Antibody variants against an XRE-family helix-turn-helix domain

The antibody Fv in this tutorial covers a patch of helices and loops where charged side chains lie beside a tryptophan, small nonpolar residues and exposed backbone. That surface belongs to the target, the XRE-family helix-turn-helix domain of a DNA-binding transcriptional regulator from Actinomycetes.

Target sequence: MPAPTPDLRALGVEVAHQRKERGWSIDRLAEATGVHRKTIIEIEAGRVAARISTLHGIAHALGVPLPDLVAPVCARHPKAVGRPTPLVEK

Starting design: VH: QVQLQQSGPRLVRPSQTLSLTCAISGDSITRINMAWSWIRQSPSRGLEWLGRTEYFGSWRNDYAVSVKSRITVNPDTSRNQFTLQLNSVTPEDTALYYCARMPLSYKPSARHYWGQGTLVTVSS VL: QSALTQPASVSGSPGQSITISCTGTSSNIGKSKRITWYQQHPDKAPKVLLYYRNKRASGVSSRFSGSKSGNTASLTISGLQAEDQADYHCSSFRGSGEVVFGGGTKLTVL

A model of the two together, with the target as the first chain:
Amino acid sequence: MPAPTPDLRALGVEVAHQRKERGWSIDRLAEATGVHRKTIIEIEAGRVAARISTLHGIAHALGVPLPDLVAPVCARHPKAVGRPTPLVEK
Amino acid sequence: QVQLQQSGPRLVRPSQTLSLTCAISGDSITRINMAWSWIRQSPSRGLEWLGRTEYFGSWRNDYAVSVKSRITVNPDTSRNQFTLQLNSVTPEDTALYYCARMPLSYKPSARHYWGQGTLVTVSS
Amino acid sequence: QSALTQPASVSGSPGQSITISCTGTSSNIGKSKRITWYQQHPDKAPKVLLYYRNKRASGVSSRFSGSKSGNTASLTISGLQAEDQADYHCSSFRGSGEVVFGGGTKLTVL
């Protein structure tokens, strides 16, 4: 069976949330990461699957753990057969 | 060890500008992911965040909506300090003012430091 | 008028556990990872106990722990000691970059 697709829209919402919590514009995040403004827009909209290196740079600039930034990609997947699903929070 | 030393007047007349300075030792004001912040405390309002300045390749300021029209926080890299200017003060601005380094990162090495506090009275 | 709601006071006896709540909205507590708890003794500046929701600051006892459920963050102090008598504040970020504080909680150790 094919793996579930990553929820890129949920990832994009989390990136936007963390950026806005810092009070940063898209231009500010692009400047801080060296990522093109267009790429930040596409990531936040869930339209591109960013490389791990890009997401690491975003997490570093925003001061958040990379695991916390990317956790939403799996939050709405069907539960795995025979495996417990740990809580994301707490 | 990081220390924040506050200075400035303790009495300000209504309609004047309150100006305070926070001098930093043991750290650089250009350390990334650090918020160089002003907070005040009064019996009626408790702790109230006023604003911050932050360096990440360039400077950015954020201010509380309640004071945004009257506040400026300025970094001074040459003196390794930052200032608060609050214009058009009223007696409601009477409070104990703190400067603080407030980390913007989850990392354990990112520690909070607070100045000693300056009680500012706004009165005629 | 505080953006975050804390009880005005709580009390407990030595050795007990107590919990101080900090209730806000989805944007400033429910979804925020940047929740900070402070301890403030009389005539002193606030001291950070917990940051980033539940991480203990350097030198803070494991008796202090943090949790969050829905739009309420909680500070739990176990093994209550006389020196824990102080004011406790929570703070968080709004989705605008602002920092907001709770009204504070006076803890009395009986």
């Amino acid at each position: 069976m094919p793996a579930p697709t990553p929820d890129l829209r949920a990832l994009g919402v989390e990136v936007a949330h963390q950026r806005k919590e810092r009070g940063w514009s898209i231009d500010r995040l692009a400047e801080a990461t060296g990522v093109h403004r267009k790429t930040i827009i596409e990531i936040e909209a869930g339209r591109v699957a960013a490389r791990i290196s890009t997401l690491h740079g975003i997490a570093h600039a925003l001061g958040v753990p990379l695991p916390d930034l990317v956790a939403p990609v799996c939050a709405r997947h069907p539960k795995a057969v025979g495996r417990p699903t740990p809580l994301v929070e707490k | 060890q990081v220390q924040l030393q506050q200075s400035g007047p303790r009495l300000v007349r209504p309609s004047q500008t309150l100006s305070l300075t926070c001098a930093i030792s043991g750290d650089s004001i250009t350390r990334i992911n650090m918020a160089w912040s002003w907070i005040r405390q009064s019996p009626s309002r408790g702790l109230e965040w006023l604003g911050r300045t932050e360096y990440f390749g360039s400077w950015r300021n954020d201010y509380a909506v309640s004071v945004k029209s009257r506040i400026t926080v300025n970094p001074d890299t040459s003196r390794n300090q930052f200032t608060l200017q609050l214009n058009s003060v009223t007696p409601e601005d009477t409070a104990l003012y703190y400067c603080a380094r407030m980390p913007l990162s989850y990392k354990p090495s990112a520690r909070h430091y607070w100045g000693q506090g300056t009680l500012v009275t706004v009165s005629s | 008028q505080s953006a975050l709601t804390q009880p005005a006071s709580v009390s407990g006896s030595p050795g007990q556990s107590i919990t101080i709540s900090c209730t806000g909205t989805s944007s400033n507590i429910g979804k925020s990872k940047r929740i900070t708890w402070y301890q403030q003794h009389p005539d002193k500046a606030p001291k950070v106990l917990l940051y980033y929701r539940n991480k203990r600051a350097s030198g803070v006892s494991s008796r202090f722990s943090g949790s969050k459920s829905g739009n309420t963050a909680s500070l739990t102090i176990s093994g209550l000691q006389a020196e824990d008598q102080a004011d406790y504040h929570c703070s968080s970020f709004r989705g605008s970059g602002e920092v907001v504080f709770g009204g504070g909680t006076k803890l009395t150790v009986l």

All structures and outcomes here are predicted by a model, and none has been checked in the laboratory. Binder residues are marked HC (heavy chain) or LC (light chain) and numbered sequentially along each chain. Each variant is made from, and compared with, the template: the best design so far.

1. What happens when LC Arg34, in CDR-L1, is changed to His? Result: The variant is predicted to bind more weakly, and the starting design remains the template. Although it lies near the like charge of target Arg22, the arginine packs against that residue, forms a salt bridge with target Glu21 and hydrogen bonds to the backbone of target Leu62. Histidine keeps only the packing against Glu21. Shorter and mostly neutral, it probably lacks the reach and charge for the polar contacts.

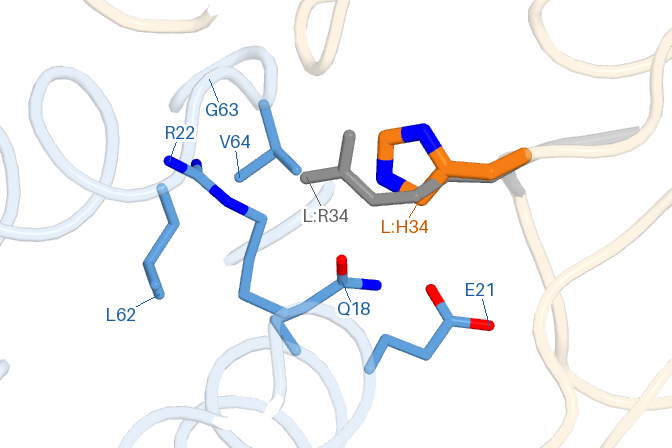
LC Arg34 to His, with the old side chain gray, the new one orange, and target residues including Glu21, Arg22 and Leu62 blue. The close-ups each come from a single predicted structure, whose polar contacts are dashed; the text counts only contacts that most of the models share.

2. How does HC Tyr106 to His, in CDR-H3, fare? Result: Predicted binding is about the same, so the template stays. Both rings rest against target Val64 and Pro65, and the backbone hydrogen bond with target Gly63 persists. Histidine adds a side-chain hydrogen bond to the Gly63 backbone, with no evident net benefit.

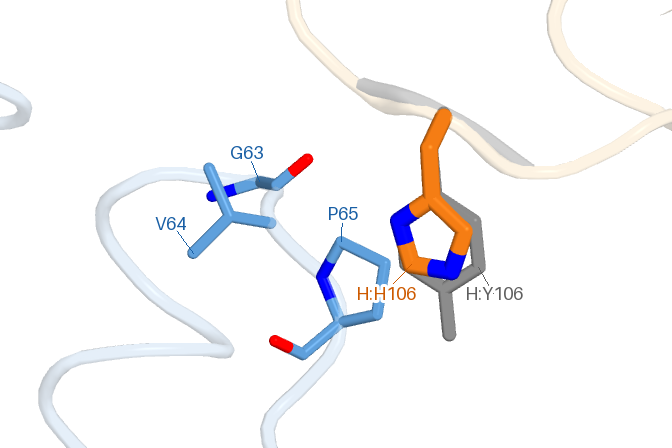
HC Tyr106 to His, beside target Gly63, Val64 and Pro65.

3. What does HC Ser105 to Met do at the neighboring position? Result: By the score, the variant is level with the template, and serine stays. Serine only grazes target Gly63, whereas the longer methionine packs against it. Meanwhile HC Tyr106 loses its packing with target Val64, so the gain and loss may cancel.

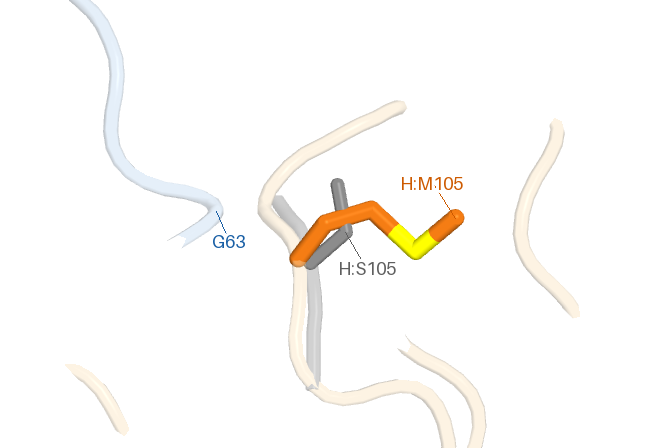
HC Ser105 to Met, with target Gly63.

4. What follows from HC Tyr106 to Gln? Result: This variant is expected to be a weaker binder and is set aside. Glutamine keeps the backbone bond with target Gly63 and the contact with Val64, but no longer covers Pro65. LC Tyr52 also loses its contacts with target Pro65 and Asp68. Since histidine is tolerated here, a flat ring against the proline seems to be the useful feature.

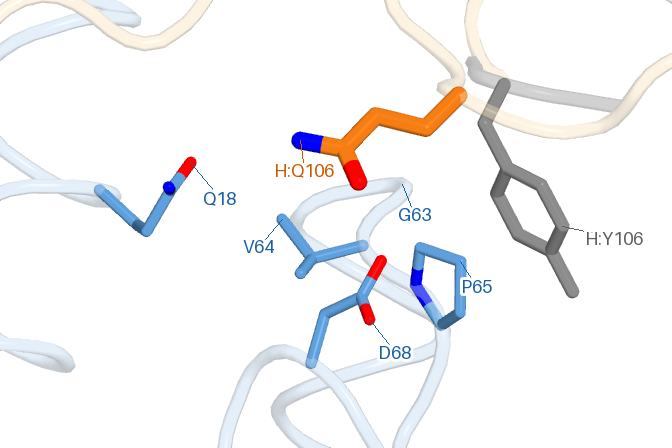
HC Tyr106 to Gln, near target Gly63, Val64, Pro65 and Asp68.

5. How does HC Ser105 to Asp compare? Result: It is predicted to bind more tightly and becomes the template. Aspartate packs against target Gly63, which serine hardly reaches, and HC Glu54 gains packing with target Trp24. In exchange, HC Tyr106 loses its backbone bond with Gly63, and LC Arg34 its packing with target Glu21. Methionine also reaches Gly63 without helping, so that contact alone does not explain the gain.

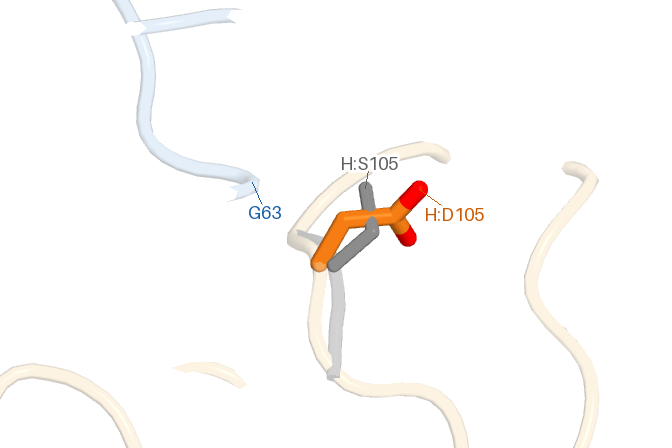
HC Ser105 to Asp, with target Gly63.

6. What is the effect of LC Phe93 to Arg, in CDR-L3? Result: The variant is far less likely to bind, by the model, and is dropped. Phenylalanine lies against target Glu21, while arginine makes only glancing contact with target Glu21 and Arg22. A positive charge near a glutamate might look attractive, but no salt bridge forms. Lost ring packing and repulsion from Arg22 may both contribute, even though the contacts given up in variant 5 return.

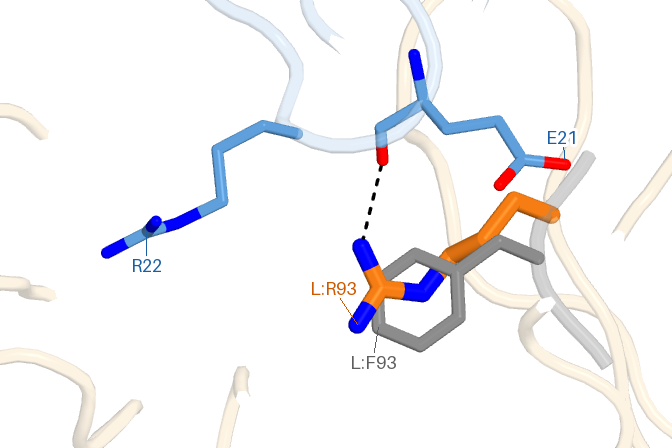
LC Phe93 to Arg, beside target Glu21 and Arg22.

7. What about LC Ser96 to Asn, in the same loop? Result: The variant is expected to bind about as well as the template, which is retained. Either residue merely brushes target Lys20 and Gly23. Exchanging small polar side chains at the rim of the interface appears to matter little.

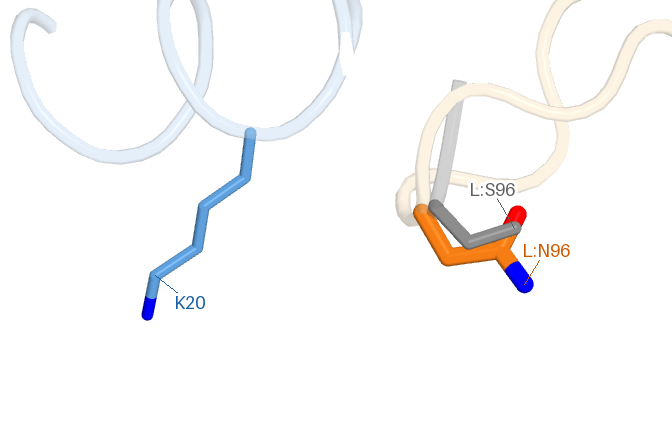
LC Ser96 to Asn, with target Lys20.

8. How does the design respond to HC Arg60 to His, in CDR-H2? Result: The variant is superior by the score and takes over as the template. Histidine preserves arginine's hydrogen bond to the backbone of target Gly23 and its packing with target Arg28, and adds packing against target Trp24. A compact, mostly neutral ring plausibly suits a site between a tryptophan and a positive charge. Elsewhere, LC Gly97 gains a backbone hydrogen bond with target Glu21, while HC Phe56 loses its backbone bond to Arg28.

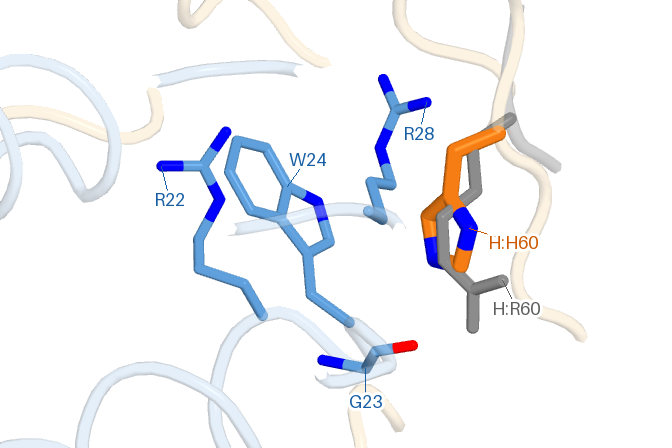
HC Arg60 to His, among target Arg22, Gly23, Trp24 and Arg28.

9. What happens with HC Asp105 to Ser, which restores the starting residue? Result: Predicted binding hardly changes, and the template keeps aspartate. Serine again makes scant contact with target Gly63, while HC Tyr106 trades packing against that glycine for a backbone hydrogen bond. The two arrangements seem comparable here, so aspartate's earlier advantage may depend on the rest of the design.

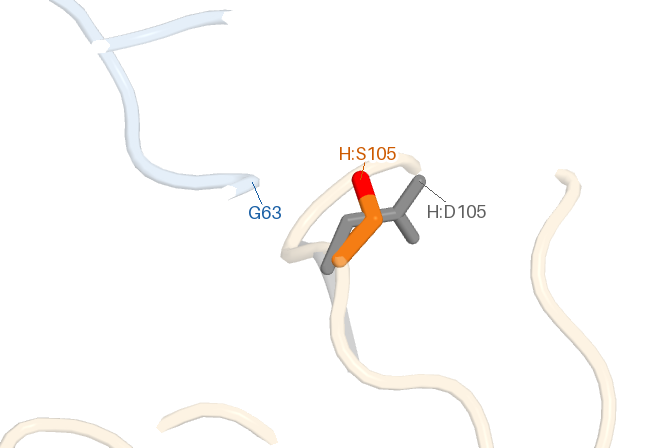
HC Asp105 to Ser, with target Gly63.

10. What does HC Tyr55 to Glu do in CDR-H2? Result: The variant is predicted to bind much more weakly, so tyrosine stays. Both residues only skim target Arg28, and glutamate forms no salt bridge with it. Elsewhere, hydrogen bonds are lost between LC Arg34 and target Gln18 and between LC Gly97 and target Glu21. The local contacts do not explain so large a drop; the tyrosine may support the shape of its loop.

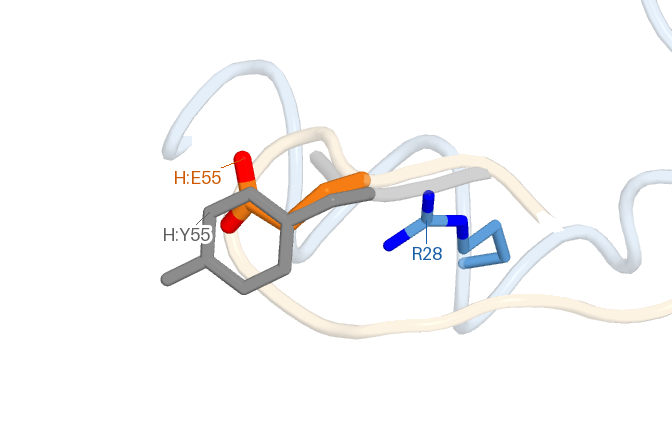
HC Tyr55 to Glu, with target Arg28.

11. How does LC Arg34 to Ile fare? Result: By the model, this variant is far less likely to bind, and the template is unchanged. In the template, arginine links target Gln18, Glu21 and the Leu62 backbone through polar contacts that a short, branched hydrocarbon cannot make. Their absence is a plausible cause, but the model cannot place this variant reliably on the target, so its contacts are unknown.

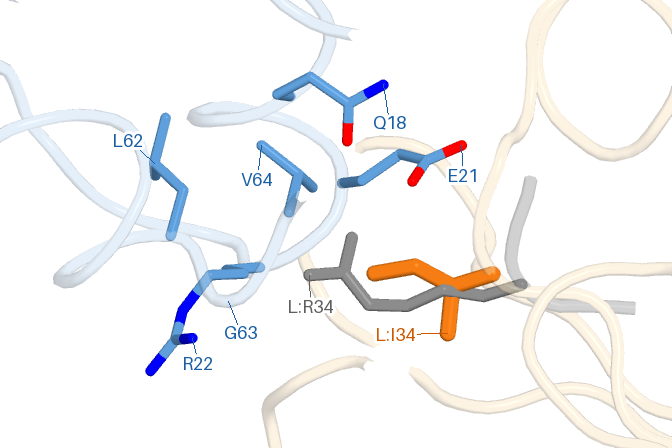
LC Arg34 to Ile, shown with target Gln18, Glu21, Arg22 and Leu62.

12. What comes of HC Trp59 to Asp, in CDR-H2? Result: A weaker binder is expected, and the edit is not kept. Neither side chain has more than marginal contact with target Arg28, although the backbone bond between LC Gly97 and target Glu21 disappears. As with HC Tyr55, the aromatic residue may help indirectly by holding its neighbors in position.

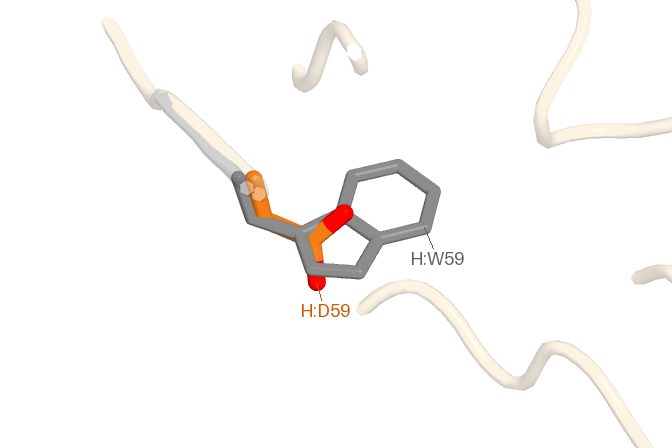
HC Trp59 to Asp, with no target residue close enough to be drawn.

13. Where does LC Phe93 to Thr leave the design? Result: It is inferior by the score, so phenylalanine remains. Threonine still packs against target Glu21, but that residue loses its backbone bond with LC Gly97 and gains a bond with the backbone of LC Lys33. Together with variant 6, this suggests that the broad ring supports the arrangement around Glu21 better than either a small polar side chain or a long charged one.

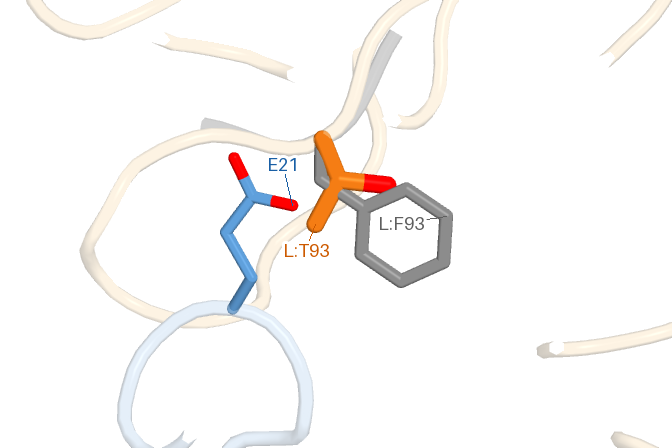
LC Phe93 to Thr, beside target Glu21.

14. What is the effect of LC Arg34 to Leu? Result: The variant is expected to be a much weaker binder and is discarded. Leucine packs against target Glu21 and Arg22 but supplies neither arginine's salt bridge nor its hydrogen bonds. Target Arg22 also loses its hydrogen bond with HC Asn33 and its salt bridge with HC Glu54. New contacts, including a salt bridge from HC Asp62 to target Arg28, apparently cannot make up for the disrupted polar network.

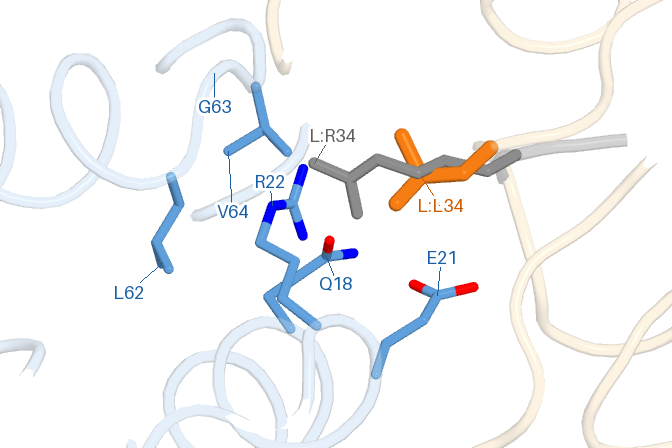
LC Arg34 to Leu, shown with target Gln18, Glu21, Arg22 and Leu62.

15. How does HC Asn33 to His, in CDR-H1, compare? Result: The two designs are about equal by the score, and asparagine stays. Both residues hydrogen bond to the backbone of target His60. The new ring gives up asparagine's bond to target Arg22 and instead packs against target His60 and Gly63, seemingly an even trade.

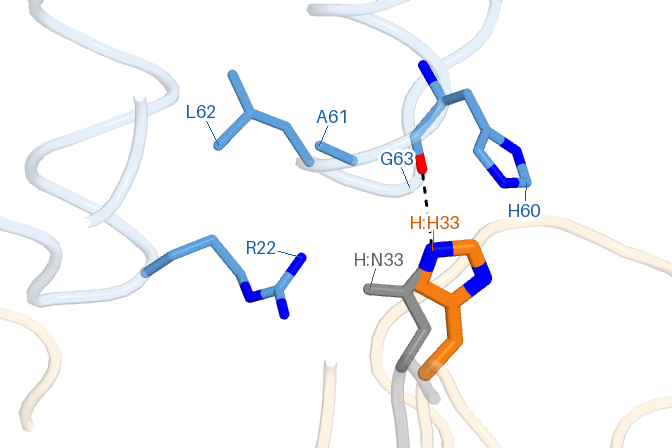
HC Asn33 to His, near target Arg22, His60 and Gly63.

16. What does LC Arg94 to Ser do in CDR-L3? Result: The variant is predicted to bind more tightly and becomes the template. Neither residue makes a lasting contact with the target, though LC Lys31 now packs against target His17. The contacts offer no direct explanation; removing a long, charged side chain may let the neighboring loops settle differently.

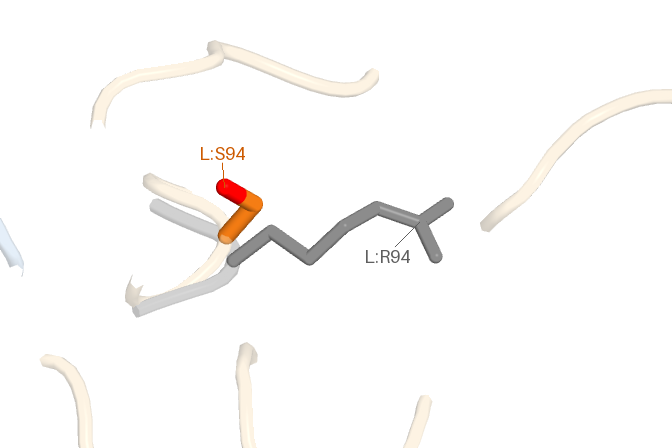
LC Arg94 to Ser, with no target residue close enough to be drawn.

The best design overall is variant 16, which carries HC Ser105 to Asp, HC Arg60 to His and LC Arg94 to Ser. It is far superior to the starting design by the score, and its interface is predicted with confidence.

Final design: VH: QVQLQQSGPRLVRPSQTLSLTCAISGDSITRINMAWSWIRQSPSRGLEWLGRTEYFGSWHNDYAVSVKSRITVNPDTSRNQFTLQLNSVTPEDTALYYCARMPLDYKPSARHYWGQGTLVTVSS VL: QSALTQPASVSGSPGQSITISCTGTSSNIGKSKRITWYQQHPDKAPKVLLYYRNKRASGVSSRFSGSKSGNTASLTISGLQAEDQADYHCSSFSGSGEVVFGGGTKLTVL

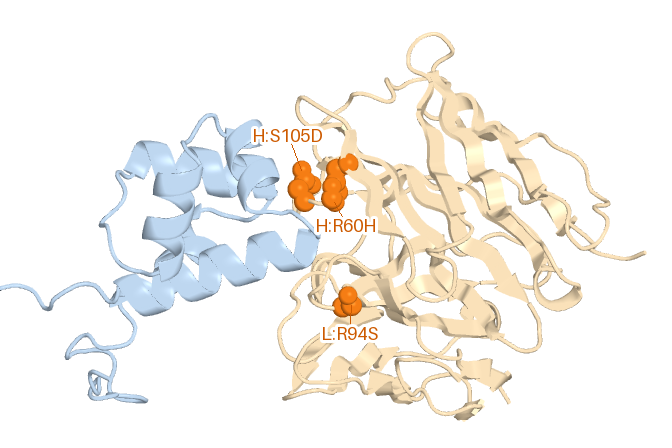
The whole final complex, with the target pale blue, the binder pale orange and the side chains that differ from the start as orange spheres.

What does this target want from a binder? Above all, the predictions favor a polar network around target Glu21 and Arg22. LC Arg34 supplies a long, positive side chain that reaches both Glu21 and the target Leu62 backbone, while LC Phe93 lays a ring against Glu21. Target Arg22 is met by HC Asn33, where histidine is also tolerated, and by the acidic HC Glu54 and nonpolar HC Leu104, neither of which is varied here.

Around that network, the predictions favor rings. HC His60 and the unvaried HC Phe56 cover target Trp24, and tyrosine or histidine at HC position 106 covers target Val64 and Pro65. Serine is preferred to arginine at LC position 94. HC position 105 is more permissive, with aspartate ahead of serine in only one setting, and LC position 96 accepts serine or asparagine.

The predictions argue against histidine or aliphatic residues in place of LC Arg34, arginine or threonine in place of LC Phe93, and glutamine in place of HC Tyr106. They also disfavor acidic replacements for HC Tyr55 and HC Trp59, aromatic residues that appear to matter despite scarcely meeting the target.